# A nanobody interface with a Desulfobacter DUF1858 protein

The target is a DUF1858 domain-containing protein from Desulfobacter, possibly a single domain of it: MTDKSENSSSTGAIEPGMTVLDIVSTYSATQEVFKRWDDKAGECICCNALFEPLETVSEKYNLDLSALVQELKKAADNCRNRINP

The starting binder is a nanobody of 125 residues: QVQLVESGGGSVQAGGSLRLSCAASGRTEHIFLMAWFRQAPGKERENVAVIFRETGVTYYAESVKGRFTISRDNAKNTVYLQMNSLKPEDTAVYYCAAVSVWYDSSGRLRFEMYWGQGTQVTVSS

Here is the predicted structure of the unmutated complex.
Amino acid sequence: MTDKSENSSSTGAIEPGMTVLDIVSTYSATQEVFKRWDDKAGECICCNALFEPLETVSEKYNLDLSALVQELKKAADNCRNRINP
Amino acid sequence: QVQLVESGGGSVQAGGSLRLSCAASGRTEHIFLMAWFRQAPGKERENVAVIFRETGVTYYAESVKGRFTISRDNAKNTVYLQMNSLKPEDTAVYYCAAVSVWYDSSGRLRFEMYWGQGTQVTVSS
Repeated sequence: MTDKSENSSSTGAIEPGMTVLDIVSTYSATQEVFKRWDDKAGECICCNALFEPLETVSEKYNLDLSALVQELKKAADNCRNRINP
Repeated sequence: QVQLVESGGGSVQAGGSLRLSCAASGRTEHIFLMAWFRQAPGKERENVAVIFRETGVTYYAESVKGRFTISRDNAKNTVYLQMNSLKPEDTAVYYCAAVSVWYDSSGRLRFEMYWGQGTQVTVSS
């Protein structure tokens, strides 16, 4: 198994089926993305939807899912993996 | 495996302030975030504030923004909730929570959530 390609994974690792927790625990820079999107949601996404998939979050708050995923991918590209036991 | 102990609750007049503390002990090395929740009589428990351990990024429920501040003392594994400009609507049992996160041996993301026993906050008009 080649570890080099997995360690350098592109933004394709963020998918609409992932929960908010999955994303913010894997890519710390995504925490600030959700904070910015709280204004659009009208409440704290990480407070109220931490365990919910992005699909559910976008539906609940009437958010543009494609735009949200795109911003999360961009943030993840600028971020080291947070959890590597 | 993580124990959370809240303190600092009590009774206060509207407009007053209280500071809650939550000390974490046990296997704290995997704690990813800590949070405050509250539950008023007849209502569902709601998240009030979150702080991420490593980044220090914070989140607040809209109803408390500008009045409450969550903070952390990393050396003490303790989080605080400074509650200012308190209103009768803030009356609730306040719970500390922690979420620990790790990858297991198969590479799957795992988490555990831990709760304190709660501390009563009562705001009189």

Both chains are numbered sequentially, without an antibody numbering scheme. The site combines helical target residues between Leu21 and Asp38 with loop residues, among them Cys44, Cys46, Cys47, Leu50, Phe51, Arg82 and Pro85. The binder's CDR1 lies against Leu21, Val24 and Ser25, CDR2 runs across Gln31, Lys35 and the cysteines, and CDR3 reaches Leu21, Asp22, Phe51 and Pro85.

All structures and outcomes here come from computation, and no affinity has been measured. Each variant carries two substitutions in the binder and is compared with the parent, the best design up to that point.

## The nonpolar patch and the face around Gln31

The first variant combines Leu33→Lys in CDR1 with Phe111→Asp in CDR3. Leu33 only grazes the target's Leu50, whereas Phe111 packs against its Leu21 and Phe51. Evaluating the pair suggests poorer binding to the target, and no reliable pose emerges. Both substitutions put a charge beside nonpolar residues, where the cost of shedding water probably goes unrepaid.

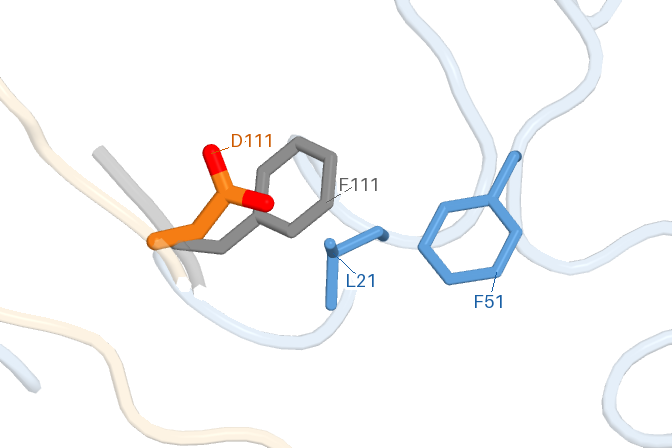
Phe111→Asp overlaid on the parent's pose near Leu21 and Phe51, with the old side chain gray, the new one orange and target residues blue. Each close-up shows one of several predicted models, with close polar atoms joined by dashes; some don't hold up in repeat predictions, and the text doesn't count them.

Leu33→Phe enlarges the residue beside the target's Leu50, while Tyr103→His alters a CDR3 ring resting on its Pro85. According to the prediction, this variant binds worse than the parent. Its position on the target is uncertain. Phenylalanine may be too bulky at 33, or histidine may cover the proline less well.

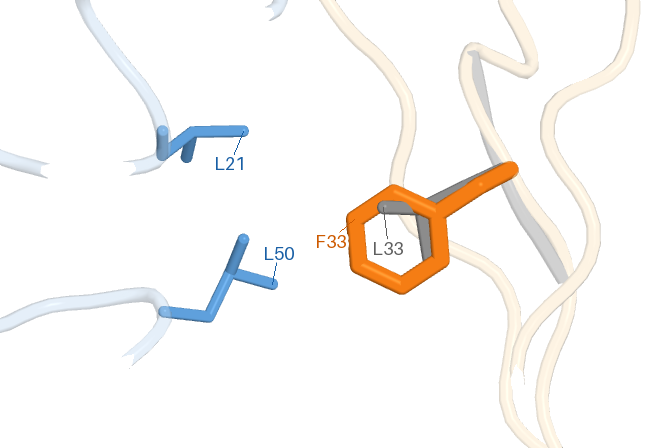
Leu33→Phe overlaid on the parent's pose, with the target's Leu21 and Leu50.

In CDR2, Glu54→Gly removes a side chain that touches the target's Arg82, and Thr55→Ile replaces one that packs and hydrogen-bonds with its Gln31. The computed outcome is a loss, with no dependable model of the complex. Isoleucine lacks the hydroxyl for that bond, and glycine gives up a charge complementary to arginine, so either could be responsible.

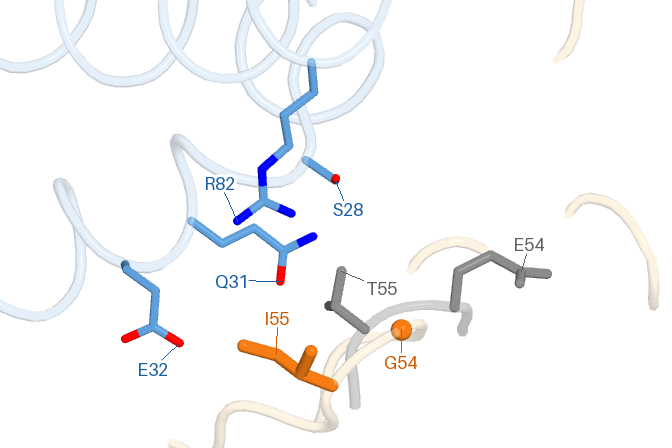
Thr55→Ile and Glu54→Gly, with the target's Ser28, Gln31, Glu32 and Arg82.

Phe52→Leu shrinks a CDR2 residue packed against the target's Val24 and Gln31, and Met113→Asp changes a CDR3 residue lying on its Phe51. Together they yield a binder predicted to be looser, whose placement is unresolved. Leucine offers less flat surface than a ring, and a carboxylate is probably a poor partner for Phe51.

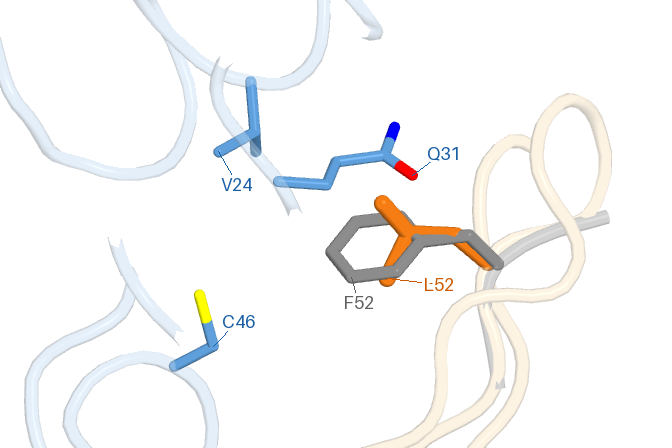
Phe52→Leu overlaid on the parent's pose, with the target's Val24, Gln31 and Cys46.

Phe52→Trp puts a larger ring beside the target's Val24 and Gln31. It comes with Val101→Thr, at a CDR3 position that brushes the target's Leu21 and Ser25. Modelling suggests poorer binding and offers no trustworthy pose. The indole may not fit, although the added polarity at 101 could also matter.

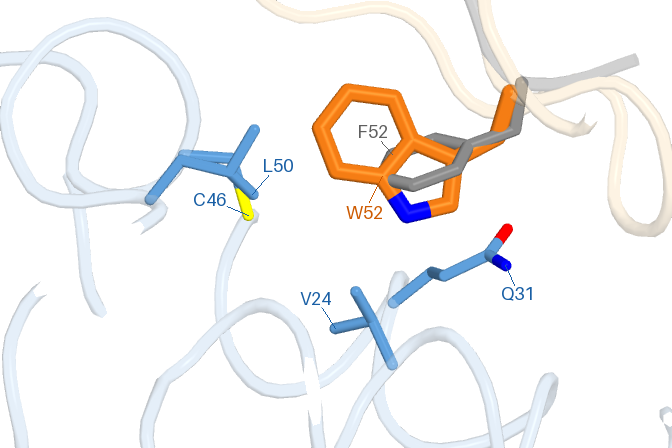
Phe52→Trp overlaid on the parent's pose, with the target's Val24, Gln31, Cys46 and Leu50.

## The CDR2 strand and the flanks of CDR3

Thr58→Ile changes a CDR2 residue whose backbone hydrogen-bonds to the target's Lys35, and Val99→Ile extends a CDR3 residue that scarcely reaches its Leu21. According to the prediction, the variant binds better than the parent, and both substitutions are carried forward. Ile58 retains the backbone bond and Ile99 now packs on the target's Phe51, although the binder's Tyr59 loses contact with Phe34. The extra carbon at 99 plausibly fills a nonpolar gap, but its effect cannot be separated from that of Ile58.

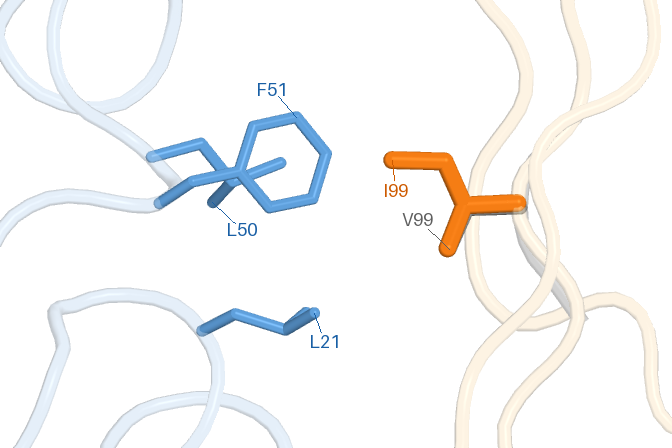
Val99→Ile, with the target's Leu21, Leu50 and Phe51.

Next come Tyr59→Lys and Ile99→Leu. Tyr59 hydrogen-bonds to the target's backbone at Gln31 and Lys35 and packs against Lys35, Asp38, Cys44, Cys46 and Cys47, while Ile99 rests on the target's Phe51. The predicted outcome is a large loss, and the binder cannot be placed with confidence. Lysine is unlikely to reproduce both the ring's packing and the hydroxyl's geometry, and leucine shifts the branch point at 99.

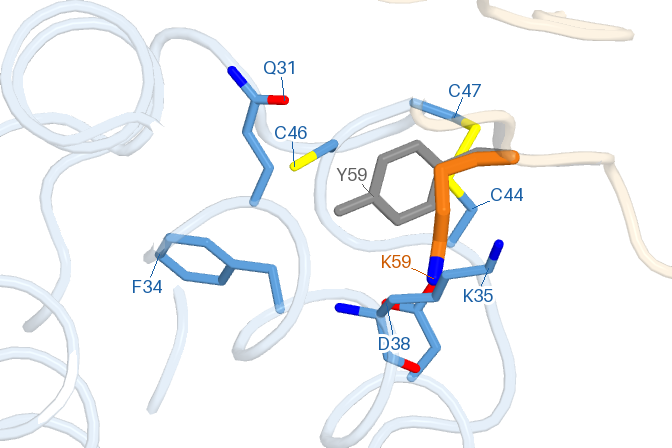
Tyr59→Lys overlaid on the parent's pose, with the target's Gln31, Phe34, Lys35, Asp38, Cys44, Cys46 and Cys47.

Glu29→Asp shortens a CDR1 residue with no steady target contact, and Phe111→Gln replaces the ring on the target's Leu21 and Phe51. The pair yields a binder expected to be looser. Asp29 makes no lasting contact either. Gln111 keeps Leu21, loses Phe51 and hydrogen-bonds to Asp22 and Ser25. Elsewhere the binder's Phe32 gains Ile83, but its Val57 leaves Gln31, its Leu109 leaves Asp22, and its Tyr103 loses a hydrogen bond to Thr26. In this combination the new contacts apparently fail to offset the losses.

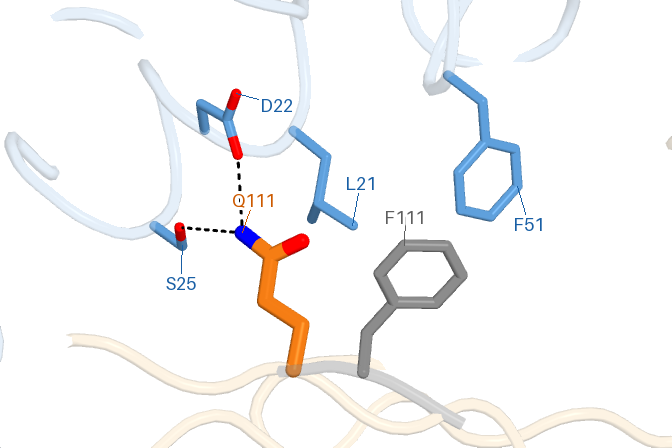
Phe111→Gln, with the target's Leu21, Asp22, Ser25 and Phe51.

Phe52→Ser removes the ring that now touches the target's Val24, Gln31 and Cys46, while Val57→Tyr enlarges a residue packed on its Gln31 and Glu32. The calculation suggests poorer binding. The binder adopts a different pose, with Tyr57 on the target's Phe51 and Ser52 making no stable contact. This implies that the new ring does not simply take over from the old one.

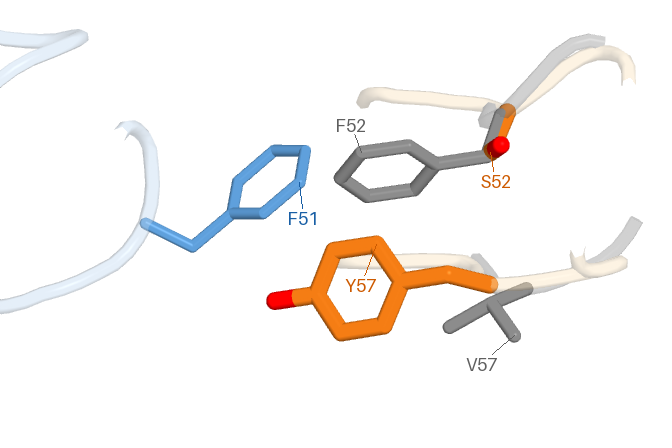
Val57→Tyr and Phe52→Ser near the target's Phe51, with the parent overlaid on the new pose.

Ile99→Met and Val101→Ser replace two β-branched residues, which pack on the target's Phe51 and Ser25 respectively. According to the prediction, this variant binds far worse than the parent, and it has no well-defined pose. A flexible methionine and a small serine may leave CDR3 less firmly shaped and less closely packed.

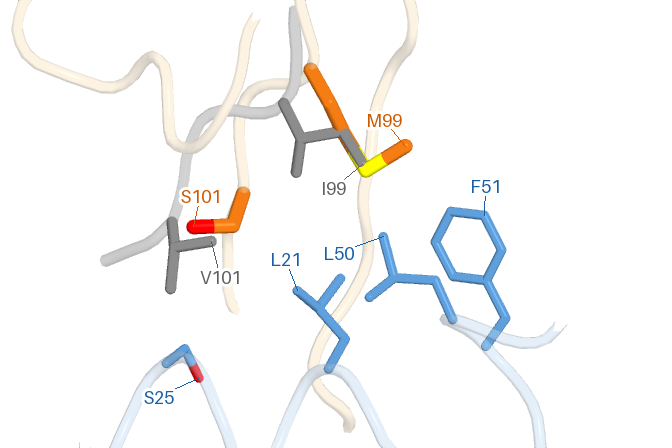
Ile99→Met and Val101→Ser, with the target's Leu21, Ser25, Leu50 and Phe51.

Phe52→Tyr adds a hydroxyl to the ring beside the target's Val24, Gln31 and Cys46. Gly107→Pro stiffens CDR3 at a position without steady target contact. The modelled outcome is a loss, with the binding mode undetermined. The hydroxyl may lack room or a partner, and proline may distort the loop.

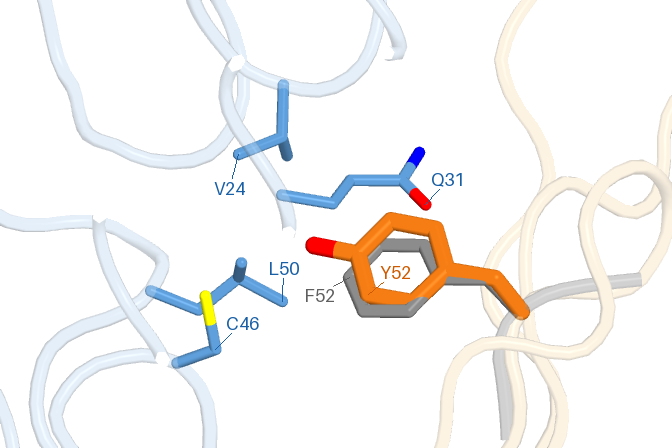
Phe52→Tyr overlaid on the parent's pose, with the target's Val24, Gln31, Cys46 and Leu50.

## The CDR3 tip and the target's helical surface

Tyr103→Ile removes a hydrogen bond to the target's Thr26, and Ser106→Leu alters a residue with no persistent contact. These substitutions yield a binder predicted to be about equivalent to the parent, which is retained. Neither new side chain engages the target steadily, and the binder's Leu109 loses Asp22. The Thr26 and Asp22 contacts therefore seem to contribute little.

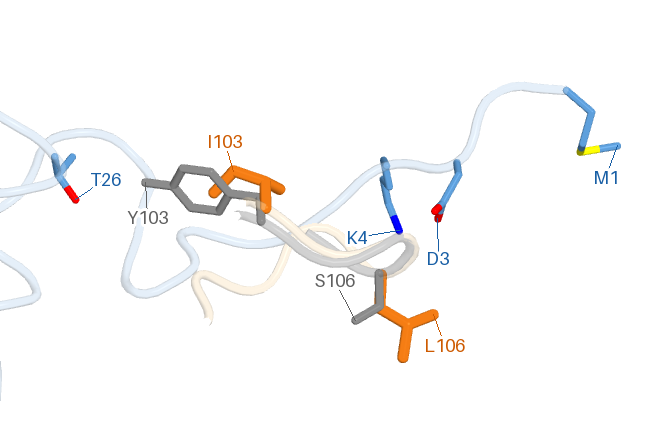
Tyr103→Ile and Ser106→Leu, with the target's Met1, Asp3, Lys4 and Thr26.

Phe32→Leu reduces a CDR1 side chain packed on the target's Leu21, Val24 and Ser25, while Thr55→Tyr replaces the threonine bonded to its Gln31. Modelling suggests much poorer binding, without a credible pose. Tyrosine holds its hydroxyl far from where threonine does, which could break the bond, but this pair alone cannot apportion the loss.

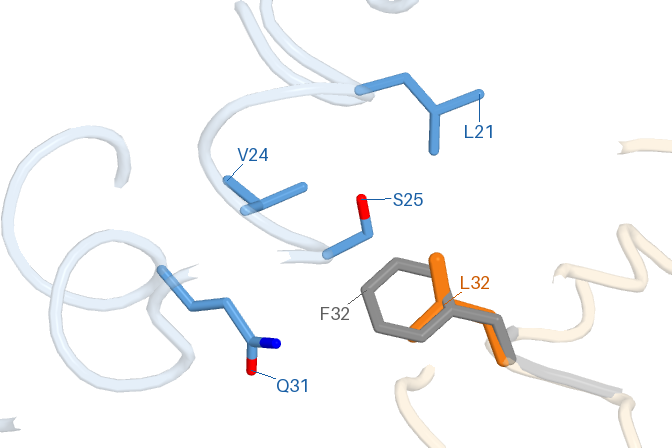
Phe32→Leu overlaid on the parent's pose, with the target's Leu21, Val24, Ser25 and Gln31.

Val57→His and Val101→Tyr put rings in place of valines, the first on the target's Gln31 and Glu32, the second on its Ser25. The variant is predicted to bind far worse than the parent, and no convincing complex results. Both positions may lie too close to the helical surface to accommodate a ring.

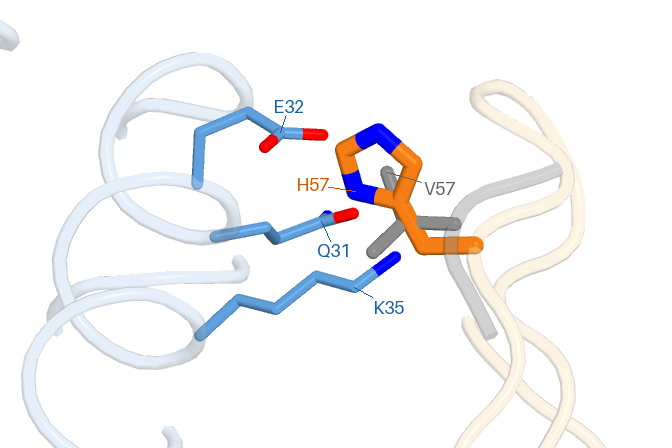
Val57→His, with the target's Gln31, Glu32 and Lys35.

Phe52→Tyr and Tyr59→Lys now appear together, altering the ring on the target's Val24, Gln31 and Cys46 and the ring wedged between its helical backbone and cysteines. The computed outcome is a loss. The binder shifts to another pose, where both new residues pack on the target's Phe51, suggesting that the original rings help to fix its orientation.

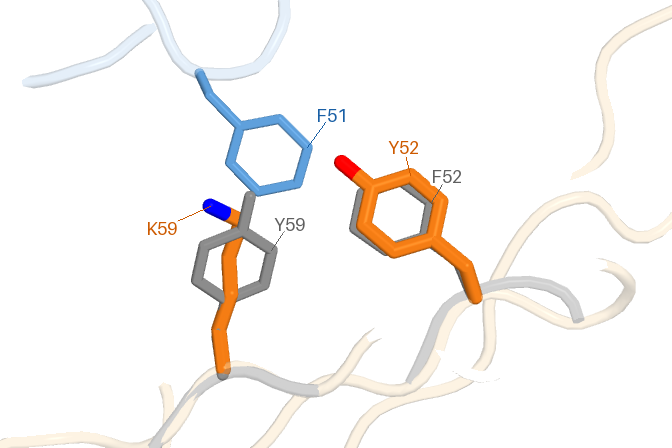
Tyr59→Lys and Phe52→Tyr near the target's Phe51, with the parent overlaid on the new pose.

Val57→Ala trims the contact with the target's Gln31 and Glu32, and Ile99→Leu reshapes the one with its Phe51. The combination yields a binder expected to be much looser, with no settled orientation. Alanine may leave a gap. Both variants containing Leu99 fare very poorly, which casts suspicion on it without isolating it.

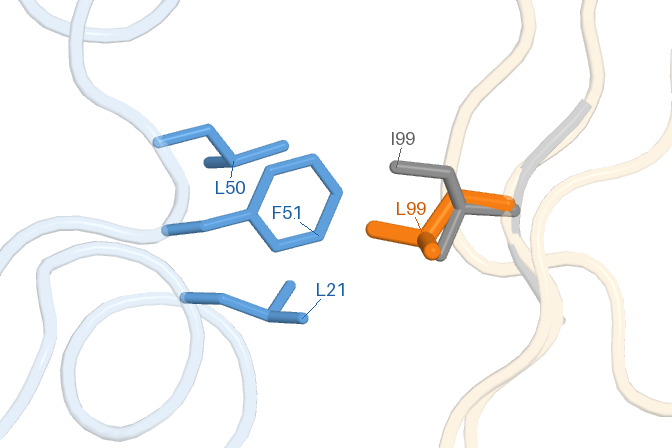
Ile99→Leu overlaid on the parent's pose, with the target's Leu21, Leu50 and Phe51.

Phe52→Tyr, beside the target's Val24, Gln31 and Cys46, is next paired with Leu109→Phe, at a CDR3 position touching its Asp22. The calculation suggests far poorer binding and leaves the pose in doubt. Tyr52 has now accompanied losses with three different partners, consistent with a space that suits an unsubstituted phenyl ring. Phe109 may add crowding.

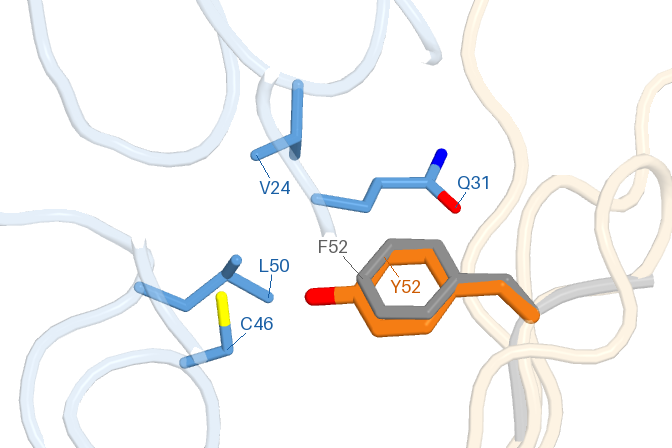
Phe52→Tyr overlaid on the parent's pose, with the target's Val24, Gln31, Cys46 and Leu50.

Phe32→Leu and Phe111→Gln replace two rings that share the target's Leu21. Phe32 also touches Val24 and Ser25, and Phe111 touches Phe51. According to the prediction, this variant binds far better than the parent, and both substitutions are carried forward. Leu32 packs only on Ser25, while Gln111 packs on Leu21 and hydrogen-bonds to Asp22. The binder's His30 gains Pro85 and its Tyr59 regains Phe34, while the Tyr103 bond to Thr26 and the Leu109 contact with Asp22 disappear.

Each substitution has appeared before in a less favorable variant, so either they cooperate or their earlier partners, Tyr55 and Asp29, were harmful. Two smaller side chains may let the binder settle more closely, though the contacts do not establish this.

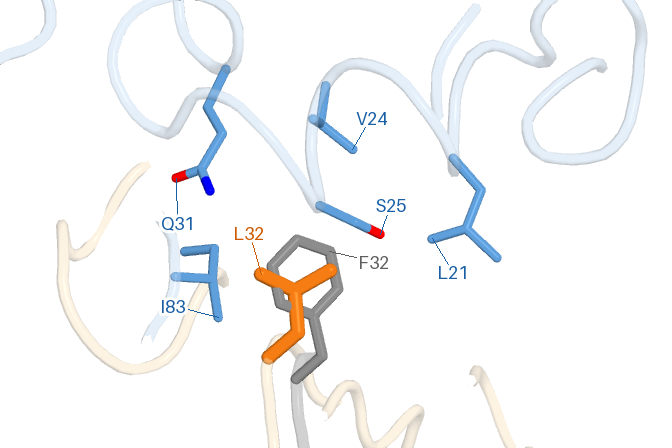
Phe32→Leu, with the target's Leu21, Val24, Ser25, Gln31 and Ile83.

Leu33→Ile changes the residue grazing the target's Leu50, and Val57→Leu lengthens the one on its Gln31 and Glu32. The predicted outcome is a large loss. Ile33 packs on Leu50, Leu57 adds Lys35 to its contacts, and the binder's Val50 touches Cys47. However, the binder's His30 loses Pro85 and its Tyr59 loses Phe34. The new packing may displace the binder slightly, and the added contacts evidently do not ensure a better fit.

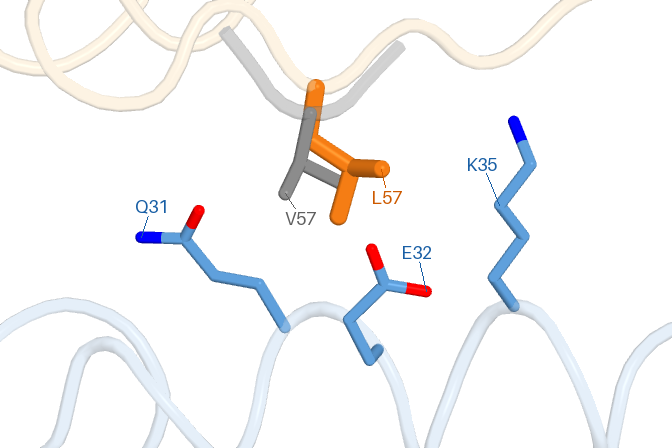
Val57→Leu, with the target's Gln31, Glu32 and Lys35.

## What the target wants from a binder

The best design carries Phe32→Leu, Thr58→Ile, Val99→Ile and Phe111→Gln. It has a confidently modelled interface and is predicted to bind far better than the starting nanobody.

Its sequence is: QVQLVESGGGSVQAGGSLRLSCAASGRTEHILLMAWFRQAPGKERENVAVIFRETGVIYYAESVKGRFTISRDNAKNTVYLQMNSLKPEDTAVYYCAAISVWYDSSGRLRQEMYWGQGTQVTVSS

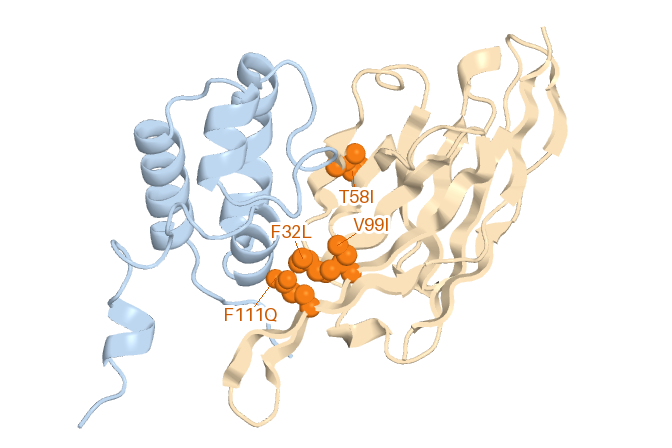
The final complex, with the target pale blue, the binder pale orange and side chains that differ from the start as orange spheres.

Because substitutions came in pairs, preferences at single positions remain inferences. In CDR2, the predictions favor phenylalanine at 52 against the target's Val24 and Gln31, threonine at 55 to hydrogen-bond with Gln31, and a compact valine at 57. They favor tyrosine at 59, bonding to the helical backbone and packing between Phe34, Lys35 and the cysteines. Position 58 binds Lys35 through its backbone and accepts isoleucine.

Around the target's Leu21 and Phe51, the predictions favor nonpolar cover from the binder's Ile99 and Met113, with Leu33 retained and Val101 against Ser25. Leucine at 32 and glutamine at 111 are favored as a pair, the glutamine spanning nonpolar Leu21 and charged Asp22. The binder's His30, Trp102 and Tyr103 meet the target's Pro85, although Tyr103 appeared replaceable in an earlier parent.

The predictions disfavor charges beside the nonpolar patch, replacement of the rings at 52 and 59, changes of size at 57, and loss of β-branching at 55 or 99.